# Fitting a nanobody to an archaeal nucleotidyltransferase domain

How can a binder cover exposed aromatic and aliphatic side chains while satisfying the acidic and basic groups around them? That is the problem posed by this site on an archaeal nucleotidyltransferase domain-containing protein. All structures here are computer models, and the binding outcomes are predicted from them rather than measured.

Target sequence: MKPKKILYENQEEVYDQAKDYLENILANCNCIKEAYIWASLVEGKFGVYETEYRNQTCSDIDLVIIMDEPVDIPKEWIFTKVEKSWFDLYNLGCFEYQGNKHQIDGLIVIPSKHDLDKMDKSLEGRLRRIF

Starting nanobody: QVQLVESGGGLVQAGGSLRLSCAASGSLGLIFAEGWYRQAPGKQRELVAVIGFDRTTKYADSVEGRSTISSDNAKNTVYLQLSSLKPEDTAVYYCNARVLENASIDDFEDYWGQGTQVTVSS

Predicted structure:
């Protein structure tokens, strides 16, 4: 169960700073075709949890990353294997804002494997493109 | 909130066919698995078929070879085609969707429809 979250007062500022940071770190991966910010950062609900959640006190930055082939993934990205046959997750490191570290999670979508049309339909208007 | 609404149930003679539909609506997230389960009186709910975000499908042994799960993404609808129906297929059929609202598998939500009755007479 997620603890209560205290939202940052200036959601536009944290979004803009996070987006700039993400553009920088994602530019180092030629494998990425498209990338999107998702969930709390896009919804204006980004902040800090009152108590620890999964060994962290901050909400995550959530990404959807489109790759034609998952090759040359940066070595510093930490793979989190999920249930076979569905999707891959990576920890891309952390974004720091006001002294708080926010983990960056990337959900990898491969158009030749995954049902991209289902994602586009179900997430319509809920993804915000980085590049 | 996701709402799932099943349709297509009813009374069918043995050997017949049915197509069940499950329409998803509301504030959808990433639907990474959709499926059909069934529950006969006095039994536990059991998997019938599932289709994943990676397009793979899985079927219960009891319906293998006579069932097909598919989706129509434009309508946010998943279908279960059942053929060669047997009295043993009589049950309430439930639609299920597993949904991510963020990039964390531990935070997925499990949604269920209210069920549709399938009755197969001999």

Numbering runs sequentially along each chain, not by an antibody scheme. Residues belong to the nanobody unless marked as the target's. Each variant is made from, and compared with, the working design, the best so far.

## 1. L100Q/E101L

Q: In CDR3, L100 packs on target F87, and E101 forms a salt bridge with target R126. What does L100Q/E101L do?

A: Predicted affinity falls sharply, and no reliable pose emerges. A hydrophobic contact and a charge pair are both at stake, so neither substitution can be singled out.

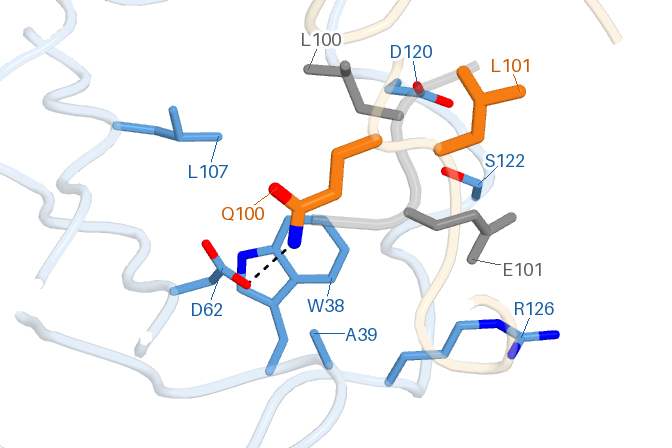
L100Q/E101L near target W38 and R126, with old side chains gray, new ones orange and target residues blue. Each close-up shows one of several predicted models, with close polar atoms joined by dashes; the text goes by what most predictions agree on, which may be fewer bonds.

## 2. N102G

Q: N102 in CDR3 rests against target D62. How does N102G fare?

A: It comes out far behind in the prediction. Glycine only grazes target W38 and D62. G29 and I31 lose contact with target S122, and the E101 salt bridge disappears, suggesting that a looser loop disturbs the wider interface.

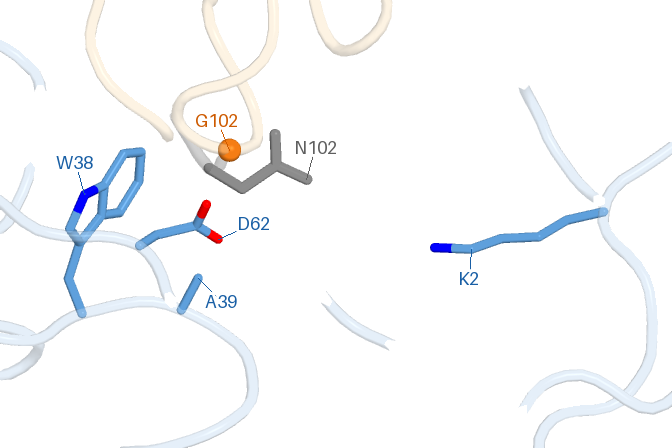
N102G beside target W38, A39 and D62.

## 3. L30D

Q: L30 in CDR1 sits among target W38, L107, M119 and L123. What follows from L30D?

A: Predicted affinity falls steeply, with no dependable pose. A carboxylate among these hydrophobic side chains would probably shed water without finding a compensating partner.

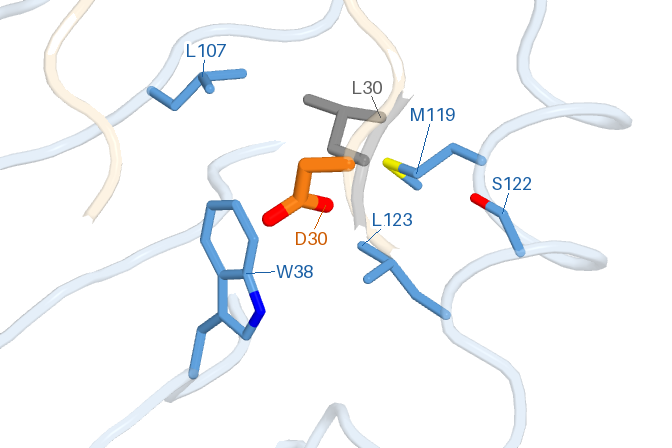
L30D, overlaid on the working design's pose, among target W38, L107, M119 and L123.

## 4. L30I/I31D

Q: Next to L30 and its hydrophobic pocket, I31 lies against target S122. What about L30I/I31D?

A: The variant comes out behind in the prediction. I30 keeps target W38, M119 and L123 but misses L107, while D31 merely brushes target K118 and S122. L28, E101 and N102 also lose contacts. Poorer packing from either substitution could be responsible.

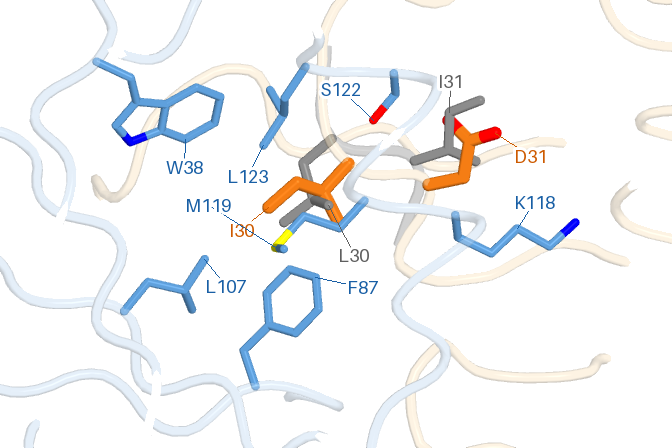
L30I/I31D with target W38, L107, M119, S122 and L123.

## 5. D54Y/A103Y

Q: D54 in CDR2 touches target W86 and K113. A103 in CDR3 nestles against target W38, D62 and D105, its backbone hydrogen-bonding to D62. How does D54Y/A103Y compare?

A: Predicted affinity falls a long way, and the pose is uncertain. Tyrosine may crowd the space that alanine fits, though D54Y could also contribute.

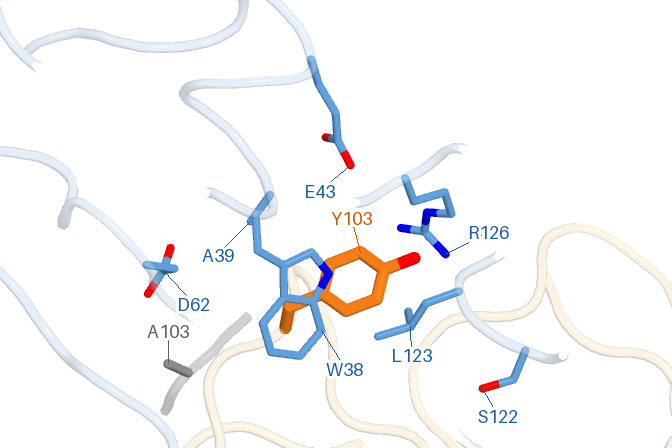
A103Y, overlaid on the working design's pose, near target W38 and D62.

## 6. N102S/E109Y

Q: N102 contacts target D62, while E109, also in CDR3, has no stable partner on the target. What does N102S/E109Y do?

A: Predicted affinity rises, and this becomes the working design. S102 still meets target D62, and Y109 makes no lasting contact. I105 loses target F87, and D107 its salt bridge with target R54. These contacts do not explain the gain, which could come from either substitution.

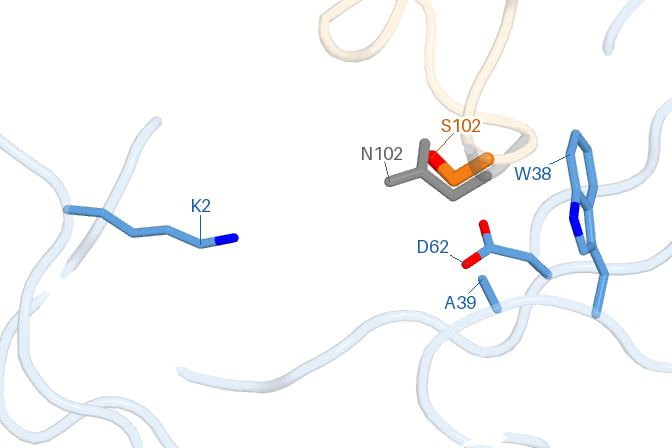
N102S beside target W38, A39 and D62.

## 7. F53V/R55Q

Q: In CDR2, F53 packs on target V109, H114, D115 and M119 and shares a backbone hydrogen bond with D115. R55 hydrogen-bonds to the backbone of target K113 and H114. What happens with F53V/R55Q?

A: It lands far behind in the prediction, without a trustworthy pose. Valine covers less surface than phenylalanine, and glutamine lacks arginine's reach and charge. Either loss might matter.

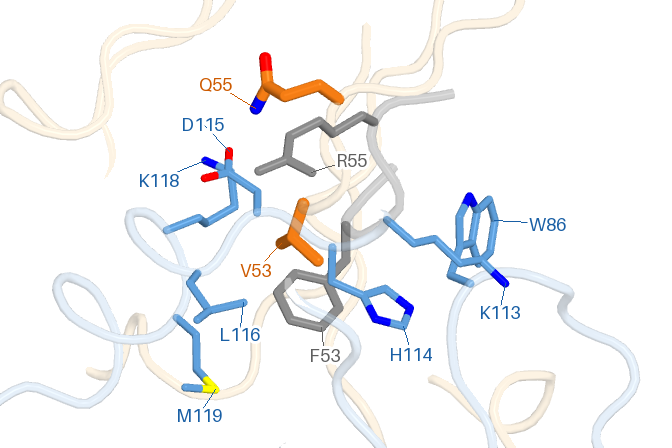
F53V/R55Q, overlaid on the working design's pose, near target K113, H114, D115 and M119.

## 8. F32G/S102I

Q: F32 in CDR1 lies against target W86 and F87, and S102 against target D62. What is the effect of F32G/S102I?

A: Predicted affinity falls heavily. G32 hardly reaches the aromatic pair, while I102 packs on target W38 and R126. Contacts rearrange elsewhere: L30 trades target W38 for F87, and A103 loses its hydrogen bond to target D62. The missing ring, the bulkier residue 102, or both may shift the fit.

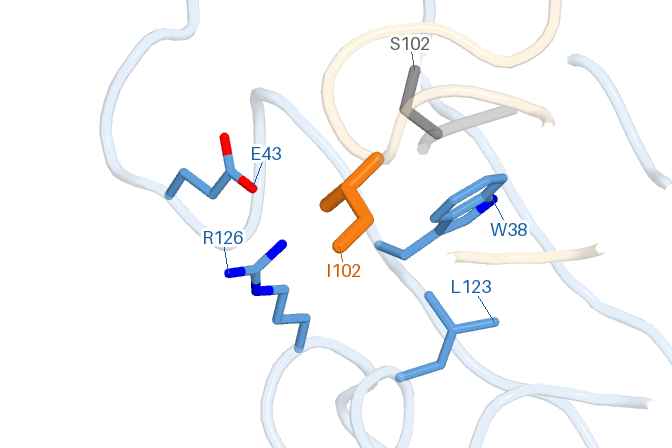
S102I near target W38, L123 and R126, with the earlier binder overlaid on the new pose.

## 9. R55Y/S102M

Q: R55 bonds to the target backbone at K113 and H114, and S102 touches target D62. How does R55Y/S102M fare?

A: The prediction puts it far behind and offers no credible pose. Tyrosine cannot reproduce arginine's array of hydrogen-bond donors, and methionine may be too large at 102. Their effects cannot be separated.

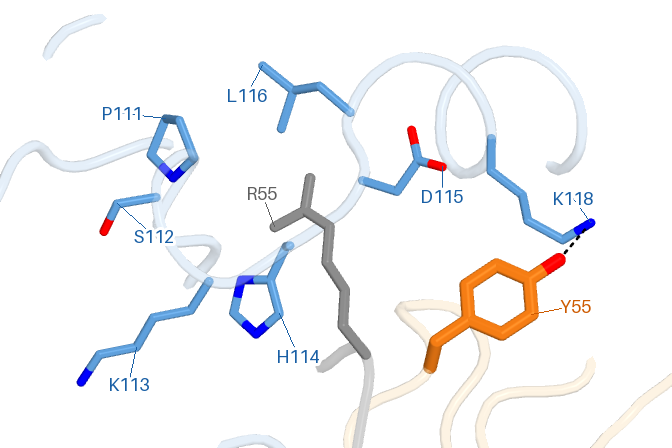
R55Y near target P111, K113, H114 and D115.

## 10. T56G/S102N

Q: T56 in CDR2 just brushes target W86, while S102 rests on target D62. What comes of T56G/S102N, which restores the original asparagine?

A: Predicted affinity falls sharply. G56 has no steady contact, and N102 only skims target W38, A39 and D62. Serine may fit better at 102, but glycine could also loosen CDR2.

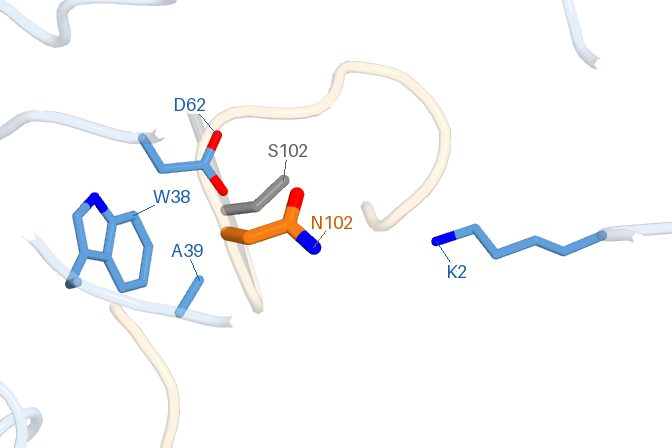
S102N beside target W38, A39 and D62.

## 11. F108Q

Q: F108 in CDR3 makes no consistent contact with the target. What does F108Q do?

A: It comes out ahead in the prediction and is carried forward. Q108 lightly touches target F87, and the salt bridge between E101 and target R126 is lost. The contacts leave the gain unexplained, though a change in how the loop settles is possible.

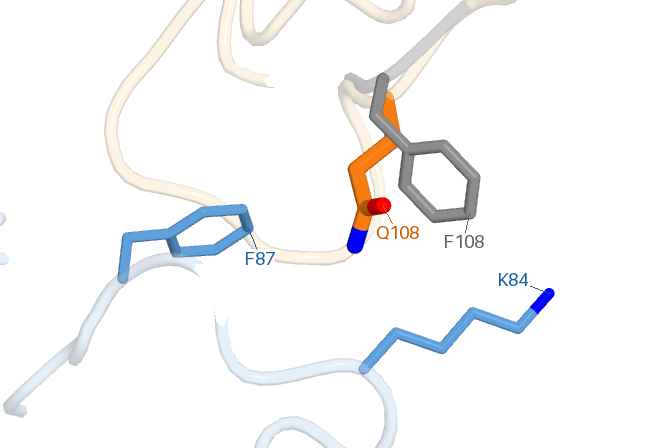
F108Q near target K84 and F87.

## 12. L28S/I105P

Q: L28 in CDR1 packs on target S122, and I105 in CDR3 on target T80 and V82. What follows from L28S/I105P?

A: Predicted affinity rises, so both substitutions join the working design. S28 barely meets target R126, but neighboring S27 gains hydrogen bonds to target S122 and R126, and the I31 backbone bonds to S122. P105 packs on target T80 and L89. The new bonds or a stiffer CDR3 could each account for the gain.

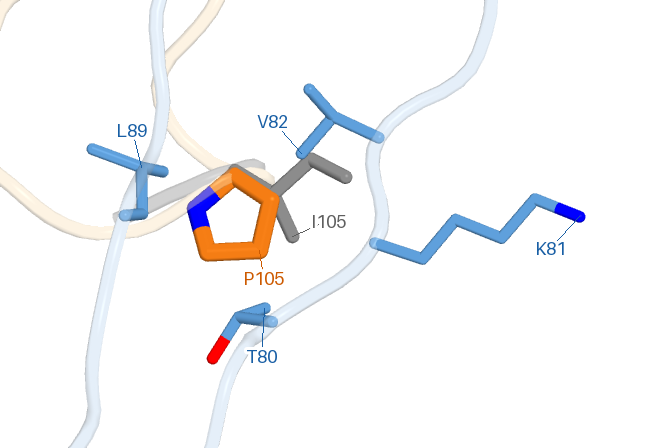
I105P with target T80, V82 and L89.

## 13. E34K/D54Y

Q: E34 in CDR1 forms a salt bridge with target K118, and D54 contacts target W86 and K113. How does E34K/D54Y compare?

A: Predicted affinity falls steeply, and no convincing pose is found. Lysine at 34 would face another positive charge. However, both variants containing D54Y lose a clear pose, so charge reversal may not be the whole cause.

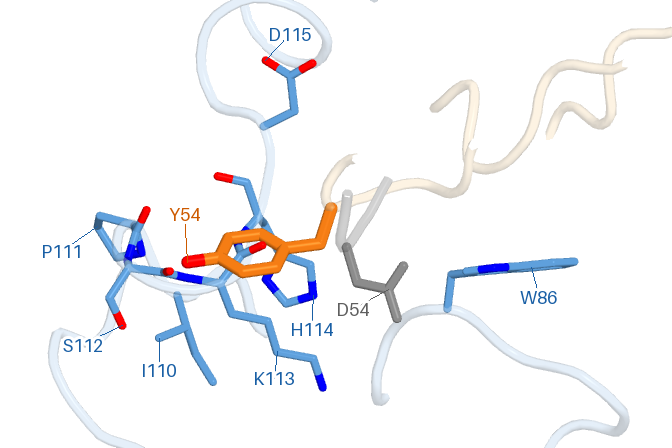
D54Y, overlaid on the working design's pose, near target W86 and K113.

## 14. S28I/S102G

Q: S28 grazes target R126, and S102 sits against target D62. What about S28I/S102G?

A: This pair comes out behind in the prediction. I28 packs on target S122 and bonds through its backbone to target R126, but S27 loses its hydrogen bonds. G102 scarcely touches the target, and D107 approaches the like-charged target D62. Either substitution may cost, and the earlier N102G result makes glycine a suspect.

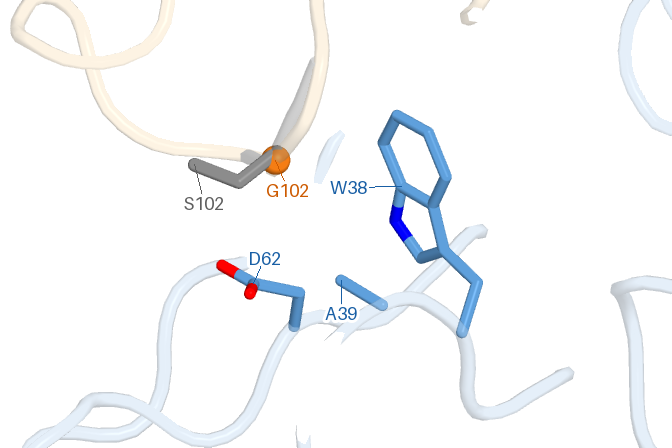
S102G beside target W38, A39 and D62.

## 15. P105Y

Q: P105 lies on target T80 and L89. What does P105Y do?

A: Predicted affinity is about the same, and the working design keeps proline. Y105 makes only glancing contact with target K81, E83 and L89, suggesting a tolerant position at the edge of the interface.

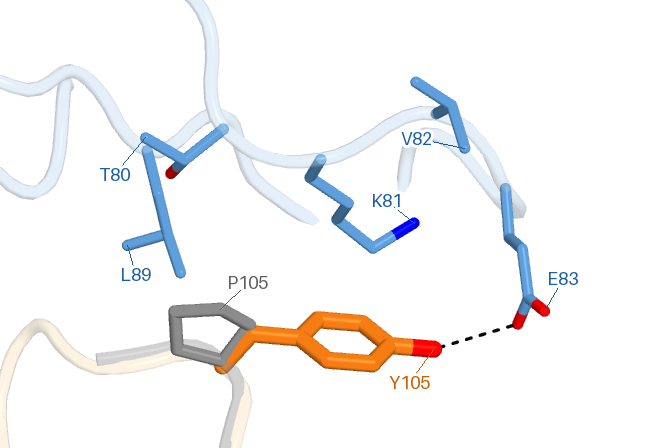
P105Y near target T80, K81, E83 and L89.

## 16. D106P

Q: D106 in CDR3 rests against target R54. What is the effect of D106P?

A: Predicted affinity falls a long way, with no reliable pose. Proline removes a negative charge beside the arginine and, directly after P105, may force an unsuitable backbone shape.

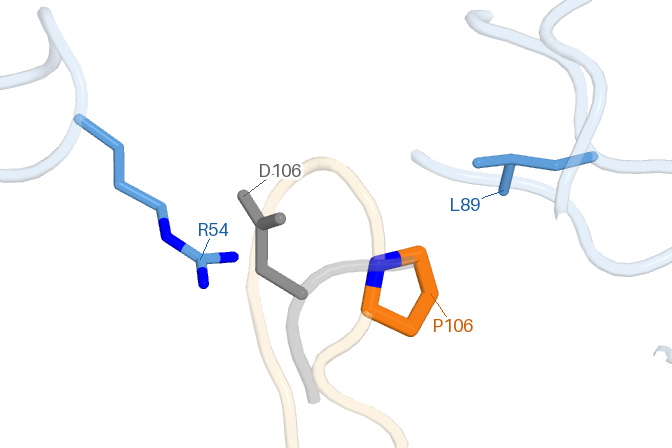
D106P near target R54 and L89.

## 17. E101L

Q: E101 now only brushes target W38 and A39. How does E101L fare alone?

A: It comes out behind in the prediction. Leucine touches the same residues just as lightly, while L100 loses its packing on target W38. Glutamate may help position its neighbor even without a salt bridge.

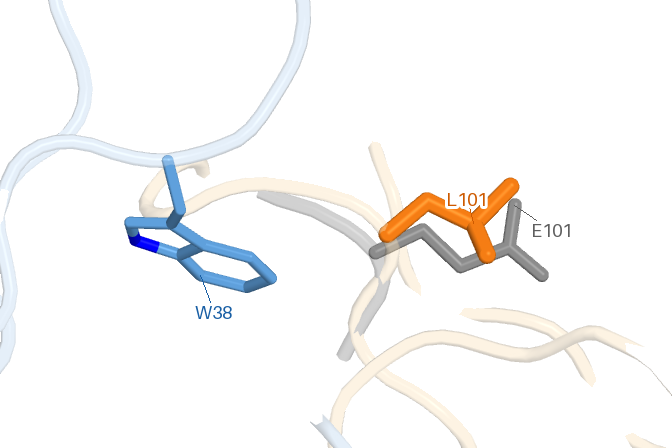
E101L near target W38.

## What this target wants from a binder

The best design carries L28S/N102S/I105P/F108Q/E109Y and comes out far ahead of the start in the prediction, with a confidently modelled interface.

Final nanobody: QVQLVESGGGLVQAGGSLRLSCAASGSSGLIFAEGWYRQAPGKQRELVAVIGFDRTTKYADSVEGRSTISSDNAKNTVYLQLSSLKPEDTAVYYCNARVLESASPDDQYDYWGQGTQVTVSS

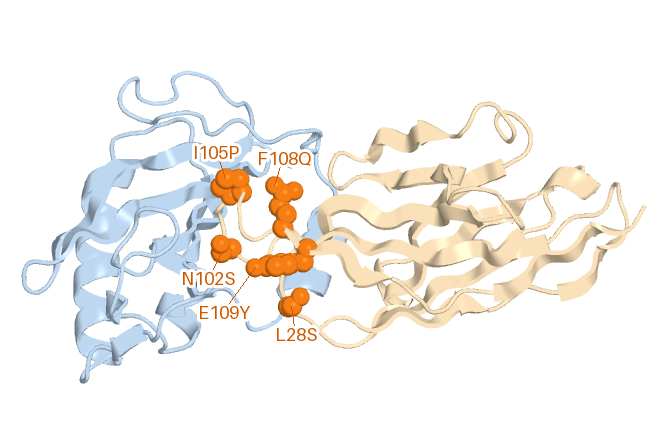
The final complex, with the target pale blue, the nanobody pale orange and side chains that differ from the start as orange spheres.

The predictions favor a hydrophobic core: L30 against target M119 and L123, F32 on target W86 and F87, F53 on target V109 and M119, and L100 on target W38, F87 and L107. Beside target D62, they favor the compact S102 and A103.

Around this core, the favored design pairs E34 with target K118, sets D54 and D106 beside target K113 and R54, and hydrogen-bonds through R55 to the target backbone and through S27 to target S122 and R126. Glutamine is preferred to phenylalanine at 108 and glutamate to leucine at 101, while 105 accepts proline or tyrosine.

The clearest things to avoid, according to the predictions, are aspartate at 30, glycine at 102 and proline at 106. Shrinking F32 or F53, replacing R55, reversing the charge at 34 and adding bulk at 54, 102 or 103 also look unfavorable, though that evidence comes only from paired substitutions.